Editing a nanobody against bacteriochlorophyll 4-vinyl reductase

The surface covered by this nanobody was a largely helical patch of bacteriochlorophyll 4-vinyl reductase from Pseudomonadota, where hydrophobic side chains lay among arginines and lysines. Every structure and outcome here was computed, so statements about binding reflect predictions rather than measurements.

Target sequence: MTANIHHGRIGPNSIIRVAEALEAAHGTAAVTELLNRAELSRYLDAMPTEMVLEGEAIALQQALRAQLGIPAARAVARDAGLRTGDYLLANRIPRSAQRLLKILPARLAARVLLKAIRGNAWTFVGTGIFDAEPKFPPMIFITNSLICRGETADEPLCDYYVGTFERLFRQLVHKKAVVTEIACHAKGDRRCVFEVHW

Starting nanobody: QVQLQESGGGLVQPGGSLRLSCAASGRIDPDYSISWFRQAPGKEREFVAVAIWAWGLEFYADSVQGRFTVSRDDAKNTVYLQMNSLKPEDTAVYYCAIGDDPDDLDDAPYWGQGTQVTVSS

Predicted structure:
């Protein structure tokens, strides 16, 4: 039973890139307020370098919405997702794979990318469940998304994932790819659904 | 810079088999990725197979699934395409492409010159 010592933990990008995006849009004082609201003030001295508890990322997203209101929080979360995609392209996705994905037909590149994302989904969905349908237009499903967990809203809230998937698809599959959250648990839907279209 | 040489093409009867080789010269990353494409006369180049060994993934075009297999021999820096149960519609020039050098995001993959496969009675 030690095969998943990281159960309930996710990559630190979920903290670091949100703080970066907030600082860029609203300044350093906003980051200090955010981390205090989320009870994560220990990160003011140094950002995490290892996996974090999903509860920390949940608290951060809730605090972001409380601090900014939903429209501004969504914009910051989307930018954090774009920054996370950039980190993955620079640091985690093999260059050889990137080169080959770029020469494959876009629909095939999407199948390959989604398969790779599924194999690593535990690092960003925590105790949630990732699934995907690669047939065009590809669909991504996240059950029990930590981004919107515990929230009720009139609009989809999982922009962190939207930004991340869109950056990866635009770079590896089709430069005009657009990712839209077309269903969200916060809106009462059974799970969060992301459509990729180009 | 890596250079690729395909070989092993030729004339074969329907139902037959061929093994194509793609030999790489120069230094390559042991976790390189490979793809096979083919182009028949008057048609666009089409995908055949891809292996991204860093992820443990292989994908095949529907038209060749179950008949073609990609493999490698790391000691020889050579990748193979085993083609079984060949059909006339498999007639094409076959090309390999290799993704190499994980530190250079701007480089295009390296391509071979192609090898002809003809399936005819």
């Amino acid at each position: 039973m030690t095969a998943n010592i990281h159960h309930g933990r996710i990559g630190p990008n979920s903290i670091i890139r949100v703080a970066e995006a907030l600082e860029a849009a609203h300044g350093t004082a906003a980051v200090t307020e955010l981390l205090n609201r989320a009870e994560l003030s220990r990160y003011l001295d140094a950002m995490p370098t290892e996996m974090v508890l999903e509860g920390e990322a949940i608290a951060l997203q809730q605090a972001l919405r409380a601090q900014l209101g939903i429209p501004a929080a969504r914009a910051v979360a989307r930018d954090a997702g774009l920054r996370t995609g950039d980190y993955l392209l620079a640091n985690r996705i093999p260059r050889s794979a990137q080169r080959l994905l770029k020469i494959l037909p876009a629909r095939l590149a999407a199948r390959v990318l989604l398969k790779a994302i599924r194999g690593n989904a535990w690092t960003f969905v925590g105790t949630g469940i990732f699934d995907a349908e690669p047939k065009f237009p590809p669909m991504i499903f996240i059950t029990n998304s930590l981004i919107c967990r515990g929230e009720t809203a009139d609009e989809p809230l999982c922009d962190y994932y939207v930004g991340t998937f869109e950056r990866l698809f635009r770079q590896l599959v089709h430069k005009k790819a657009v990712v839209t959250e077309i269903a969200c648990h916060a809106k009462g839907d059974r799970r969060c659904v992301f459509e990729v279209h180009w | 810079q890596v250079q690729l040489q395909e070989s092993g093409g030729g004339l074969v009867q329907p139902g037959g088999s061929l093994r194509l080789s793609c030999a790489a010269s120069g230094r390559i990353d042991p976790d390189y990725s490979i793809s096979w494409f083919r182009q028949a006369p008057g048609k666009e180049r089409e995908f055949v197979a891809v292996a991204i060994w860093a992820w443990g993934l292989e994908f095949y075009a529907d038209s060749v699934q179950g008949r073609f297999t990609v493999s490698r021999d790391d000691a020889k820096n050579t990748v193979y395409l085993q083609m079984n149960s060949l059909k006339p519609e498999d007639t094409a020039v076959y090309y390999c492409a290799i993704g190499d050098d994980p530190d250079d995001l701007d480089d295009a993959p390296y391509w071979g010159q192609g090898t002809q496969v003809t399936v005819s009675s």

Numbering runs sequentially along each chain, without an antibody scheme. Initially, the binder's CDR2 loop lay across the target between Ile93 and Ala116, its framework covered target Ile103, Leu104, Pro105 and Leu108, and CDR1 and CDR3 made polar contacts with target Ser96 and Arg95, respectively. Each trial edited the binder and was compared with the incumbent, the best design so far.

Trial 1 put leucine in place of Ala108, a CDR3 residue that grazed target Arg99. The calculation favored it, making this the incumbent. Leucine found no lasting partner, but binder Asp29 gained a salt bridge to target Arg99, and binder Asp31 bonded to target Ser96 through its side chain instead of its backbone. Any benefit was probably indirect.

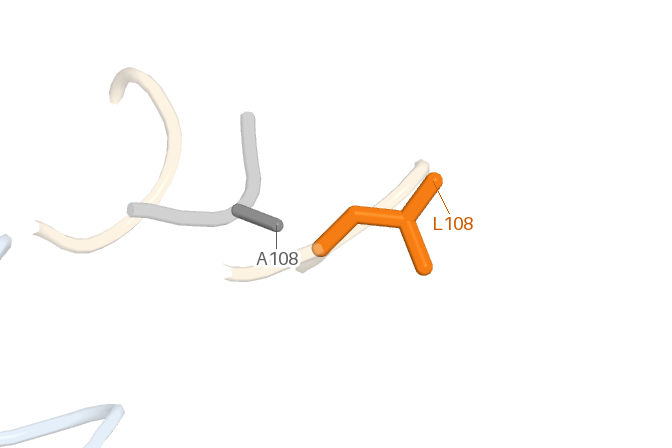
Leucine in place of Ala108, with the old side chain gray and the new one orange; target residues, blue in other close-ups, are too distant to appear. Dashes in these pictures mark polar contacts in a single prediction; only those that persist from model to model count as bonds in the text.

Trial 2 introduced glutamine in place of Asp31, leucine in place of Ile52 and valine in place of Phe59. The latter two, in CDR2, had touched target Val112, along with Ala97 and Leu108, respectively. This combination was strongly disfavored, and the binder could not be placed reliably. Shrinking the phenylalanine may have left hydrophobic surface uncovered, though no edit was isolated.

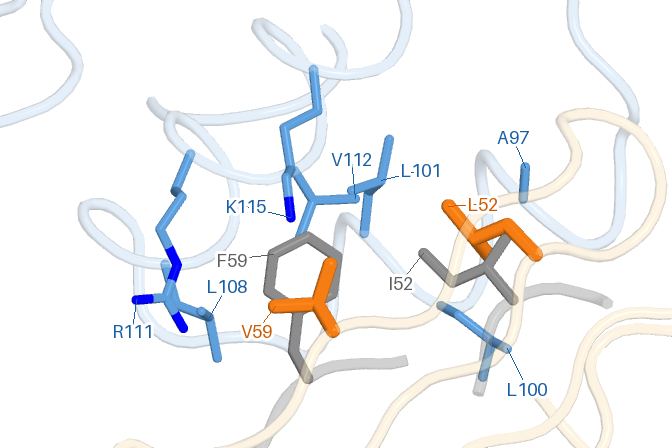
Valine in place of Phe59 and leucine in place of Ile52, with target Ala97, Leu108 and Val112.

Trial 3 tried tyrosine in place of Leu105, a CDR3 residue without stable target contacts. The calculation came down heavily against it. Tyrosine also lacked a partner, while binder Asp29 lost its salt bridge and CDR1 returned to roughly its starting contacts. These shifts did not clearly explain so large a setback.

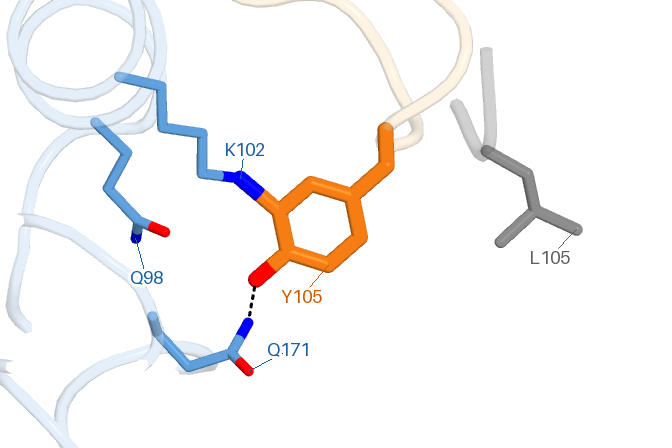
Tyrosine in place of Leu105, with target Gln98, Lys102 and Gln171.

Trial 4 combined glutamine in place of Arg27, tryptophan in place of Asp29 and tyrosine in place of Asp103. Arg27's backbone had bonded to target Arg99, and the aspartates had formed salt bridges with target Arg99 and Arg95, respectively. The variant was strongly disfavored and yielded no trustworthy complex. Removing negative charge beside these arginines was a plausible cause.

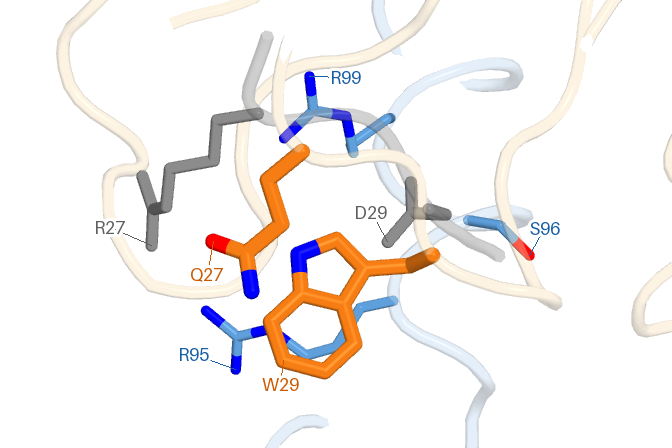
Tryptophan in place of Asp29 and glutamine in place of Arg27, with target Arg95, Ser96 and Arg99.

Trial 5 put glycine in place of Asp29, leucine in place of Asp31, alanine in place of Ser33 and proline in place of Gly99. The aspartates had engaged target Ser96 and Arg99, Ser33 had touched target Leu100, and Gly99 had hydrogen-bonded to target Arg99. The set was disfavored by a wide margin. Binder positions 29 and 31 lost contact, alanine still met target Leu100, and proline lay against target Ser96, Arg99 and Leu100. Its rigid ring may have distorted CDR3, whose Pro102 lost contacts, but the other edits could also have contributed.

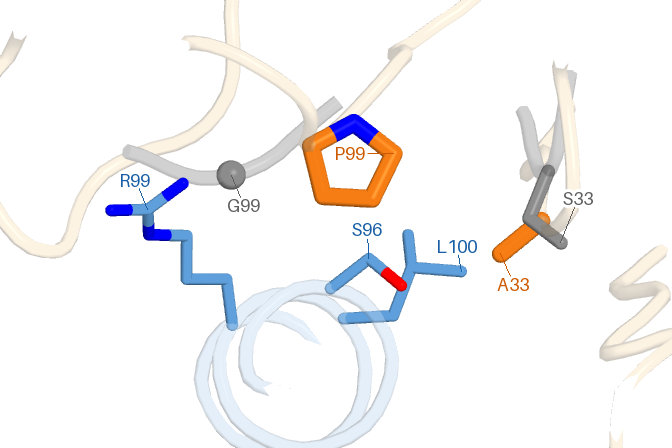
Proline in place of Gly99 and alanine in place of Ser33, with target Ser96, Arg99 and Leu100.

Trial 6 brought tyrosine in place of Asp31, arginine in place of Ser35, threonine in place of Val50 and arginine in place of Pro102. Asp31 had bonded to target Ser96, Ser35 had grazed and Val50 had covered target Leu100 and Leu104, and Pro102 had rested on target Arg95, Gln98 and Arg99. The calculation strongly disfavored the result, leaving its position uncertain. Arginines probably suited neither the hydrophobic patch nor the positively charged one.

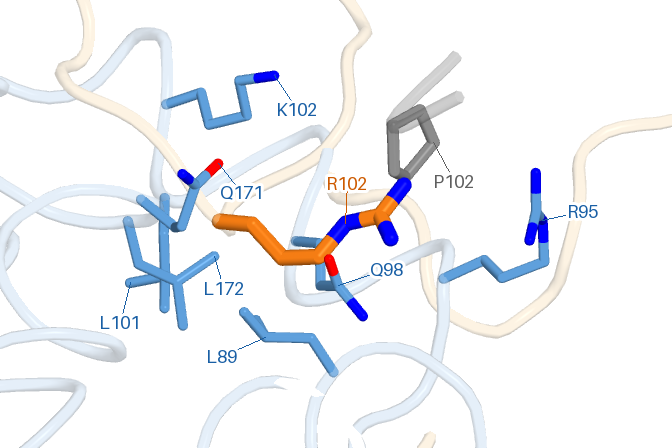
Arginine in place of Pro102, with target residues including Arg95, Gln98 and Lys102.

Trial 7 tested only asparagine in place of Asp31, the hydrogen-bond partner of target Ser96. It was sharply disfavored, with no dependable binding arrangement predicted. Asparagine is similar in size but neutral, so this incumbent may have relied on the aspartate's charge or bonding geometry.

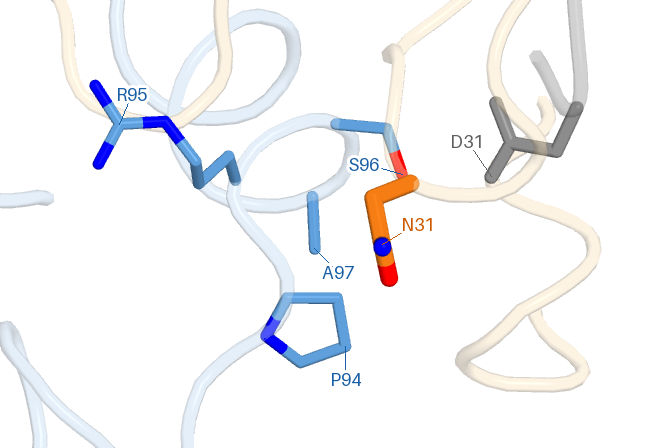
Asparagine in place of Asp31, with target Pro94, Arg95, Ser96 and Ala97.

Trial 8 used glutamate in place of Ile34, threonine in place of Ser35, phenylalanine in place of Trp55 and alanine in place of Ile98. Ile34 and Ser35 had skimmed target Leu100, Ile98 had touched target Arg99, and Trp55 had spanned target Ile93, Pro94, Ala97, Leu101, Val112 and Ala116. Again the calculation strongly disfavored the variant and could not place it securely. The smaller ring may have underfilled that hollow, or a charge at a normally inward-facing position may have disturbed the fold.

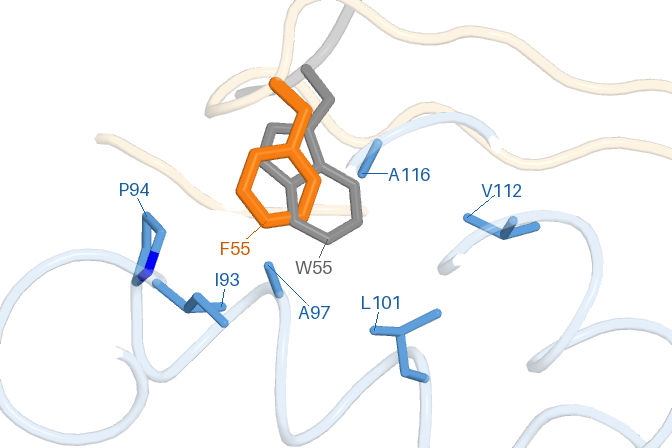
Phenylalanine in place of Trp55, with target Ile93, Pro94, Ala97, Leu101, Val112 and Ala116.

Trial 9 placed valine in place of Ile34, which had only brushed target Leu100. The calculation disfavored it. Valine kept that faint contact, binder Asp29 lost its salt bridge, and binder Phe59 reached target Lys115. Nothing at the edited position explained the decline.

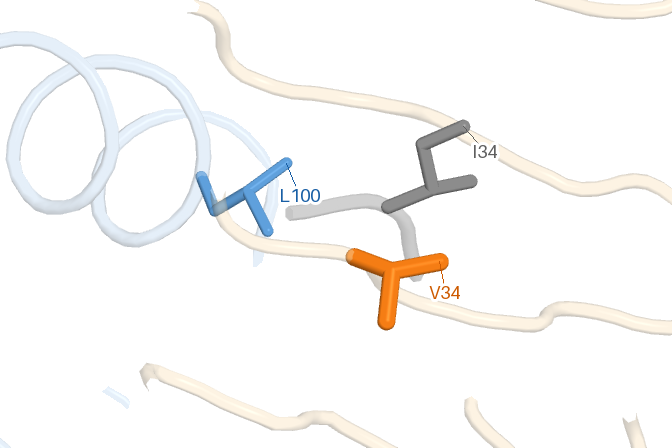
Valine in place of Ile34, with target Leu100.

Trial 10 joined glycine in place of Ile34, alanine in place of Gly99, glutamate in place of Asp104 and serine in place of Asp106. Ile34 had brushed target Leu100, Gly99 had bonded to target Arg99, and neither aspartate had a steady partner. Favored by the calculation, this became the incumbent. Alanine nestled against target Ser96, Arg99 and Leu100, serine's backbone bonded to target Arg99, and the glycine and glutamate made only marginal contact. CDR2 gained contacts with target Leu101, Lys115 and Ala116. Closer packing may have outweighed the loss of the bonds made by binder Asp29 and Asp31, although no single edit could be credited.

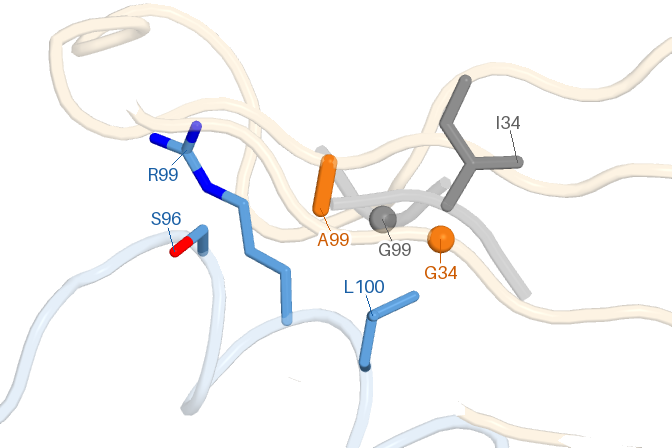
Alanine in place of Gly99 and glycine in place of Ile34, with target Ser96, Arg99 and Leu100.

Trial 11 put asparagine in place of Asp31, arginine in place of Gly34, glutamine in place of Asp101 and glycine in place of Asp103. Asp101 had bonded to the backbone of target Arg95, while Asp31, Gly34 and Asp103 had grazed target Ser96, Leu100 and Arg95, respectively. The variant was heavily disfavored and lacked a credible pose. Every edit made the binder less negative, which probably suited this basic surface poorly.

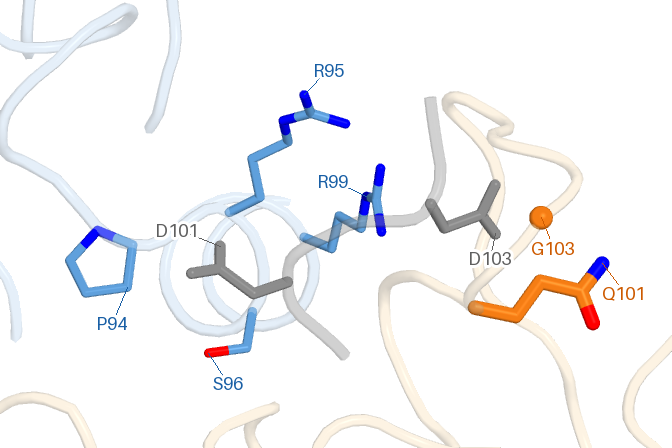
Glutamine in place of Asp101 and glycine in place of Asp103, with target Arg95, Ser96 and Arg99.

Trial 12 tried methionine in place of Leu57, glutamate in place of Asp101, alanine in place of Leu108 and valine in place of Pro109. In that order, the old residues had met target Lys115 and Ala116, Arg95, Arg99 (faintly), and Ile103. The calculation was essentially indifferent, so the incumbent stayed. Those contacts survived, glutamate added hydrogen bonds to target Ser96, and valine reached target Arg99, while binder Ile52 and Phe59 lost some packing. Preserving charge and hydrophobic character probably made these edits tolerable.

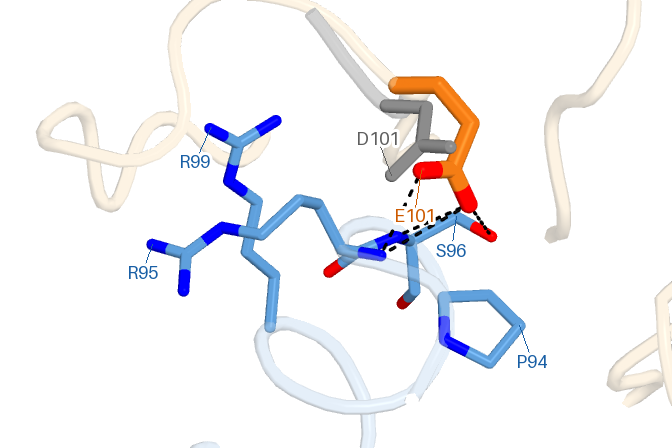
Glutamate in place of Asp101, with target Pro94, Arg95, Ser96 and Arg99.

Trial 13 introduced glutamine in place of Asp31, isoleucine in place of Gly34, methionine in place of Ser35 and valine in place of Leu57. The first three had lightly touched target Ser96, Leu100 or Leu104, and Leu57 had lain against target Lys115 and Ala116. Together they were strongly disfavored. Glutamine's backbone bonded to target Ser96, isoleucine and valine kept the old contacts, and methionine pressed against target Leu100, Ile103 and Leu104. Its bulk may have displaced neighbors, since binder Phe47, Val50 and Ile52 all lost packing.

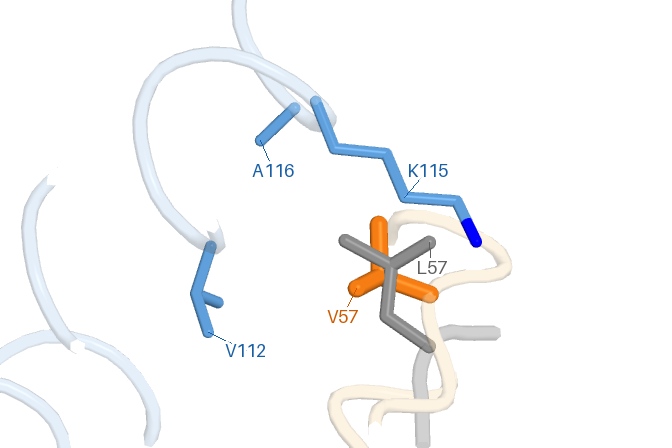
Valine in place of Leu57, with target Val112, Lys115 and Ala116.

Trial 14 combined asparagine in place of Asp31, aspartate in place of Pro102 and tyrosine in place of Leu105. Asp31 had skimmed target Ser96, Pro102 had skimmed target Arg95, and Leu105 had no regular partner. The calculation favored this set, which became the incumbent. Asparagine and tyrosine added no contacts, but the new aspartate's backbone bonded to target Arg99, and binder Asp101 gained bonds to target Ser96. A more acidic, better-seated CDR3 may have helped. The asparagine and tyrosine edits had each been strongly disfavored alone on an earlier incumbent, so their effects apparently depended on context; Asp31, for instance, had since lost its hydrogen bond.

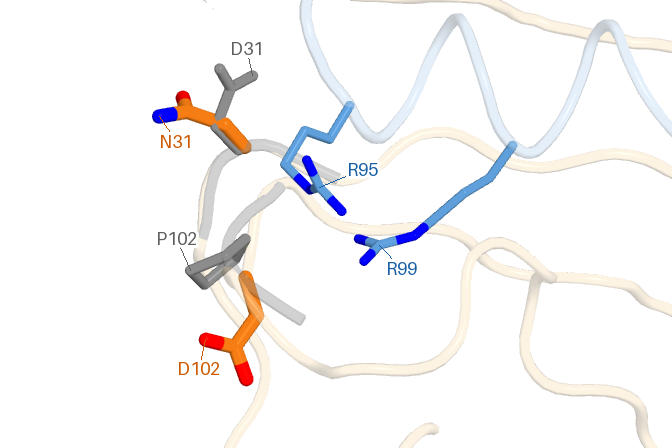
Aspartate in place of Pro102 and asparagine in place of Asp31, with target Arg95 and Arg99.

Trial 15 put tyrosine in place of Asn31, methionine in place of Ala54, tryptophan in place of Phe59 and tyrosine in place of Asp101. Asn31 had grazed target Ser96, Ala54 had touched target Pro94, Phe59 had covered target Leu108, Arg111, Val112 and Lys115, and Asp101 had bonded to target Arg95 and Ser96. The variant was disfavored by a large margin. Methionine and tryptophan merely kept the existing partners, and Tyr31's backbone bonded to target Ser96. Tyr101 lay against target Pro94 and Arg95 without the aspartate's bonds, and binder Asp100 lost its salt bridge to target Arg99. Disruption of this polar network was the likeliest cause.

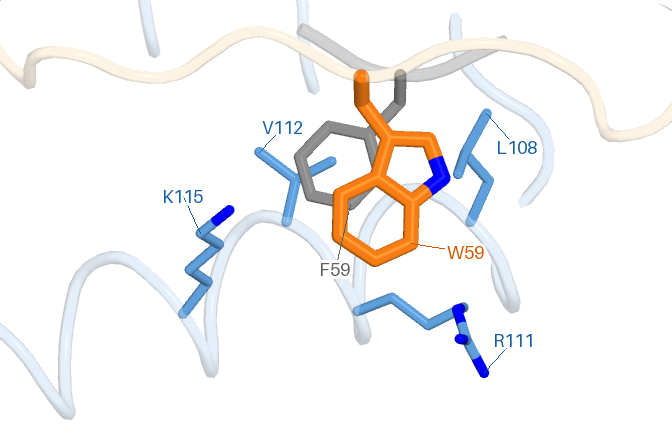
Tryptophan in place of Phe59, with target Leu108, Arg111, Val112 and Lys115.

The best design was therefore that of trial 14, carrying the edits of trials 1, 10 and 14. The calculation strongly favored it over the start and predicted its interface with confidence.

Final nanobody: QVQLQESGGGLVQPGGSLRLSCAASGRIDPNYSGSWFRQAPGKEREFVAVAIWAWGLEFYADSVQGRFTVSRDDAKNTVYLQMNSLKPEDTAVYYCAIADDDDEYSDLPYWGQGTQVTVSS

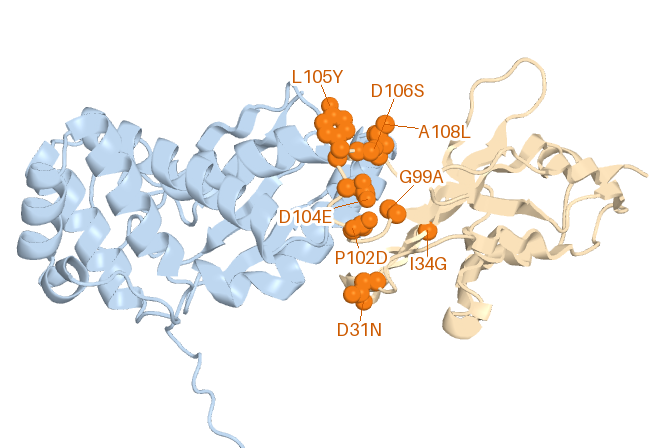
The final complex, with the target pale blue, the binder pale orange and the side chains changed from the start as orange spheres.

For this target, the predictions favored broad hydrophobic coverage beside an acidic loop. Binder Trp55 filled the hollow around target Ile93, Leu101 and Val112, with Ile52 alongside, and binder Phe59 covered target Leu108 through Lys115. Nonpolar binder residues Phe37, Phe47, Val50, Pro109 and Trp111 covered target Leu100, Ile103, Leu104 and Pro105. In CDR3, a small Ala99 fitted against the target helix, Asp100, Asp103 and Asp107 paired with target Arg99, Arg95 and Lys102, respectively, and an acid at binder position 101 bonded to target Arg95 and Ser96.

The predictions disfavored variants that stripped acids from binder positions 101 or 103, added arginines, enlarged Ser35, or shrank Trp55 or Phe59. Those lessons came from combined edits and so remained tentative, and even an edit tested alone could fare differently once its neighbors had changed.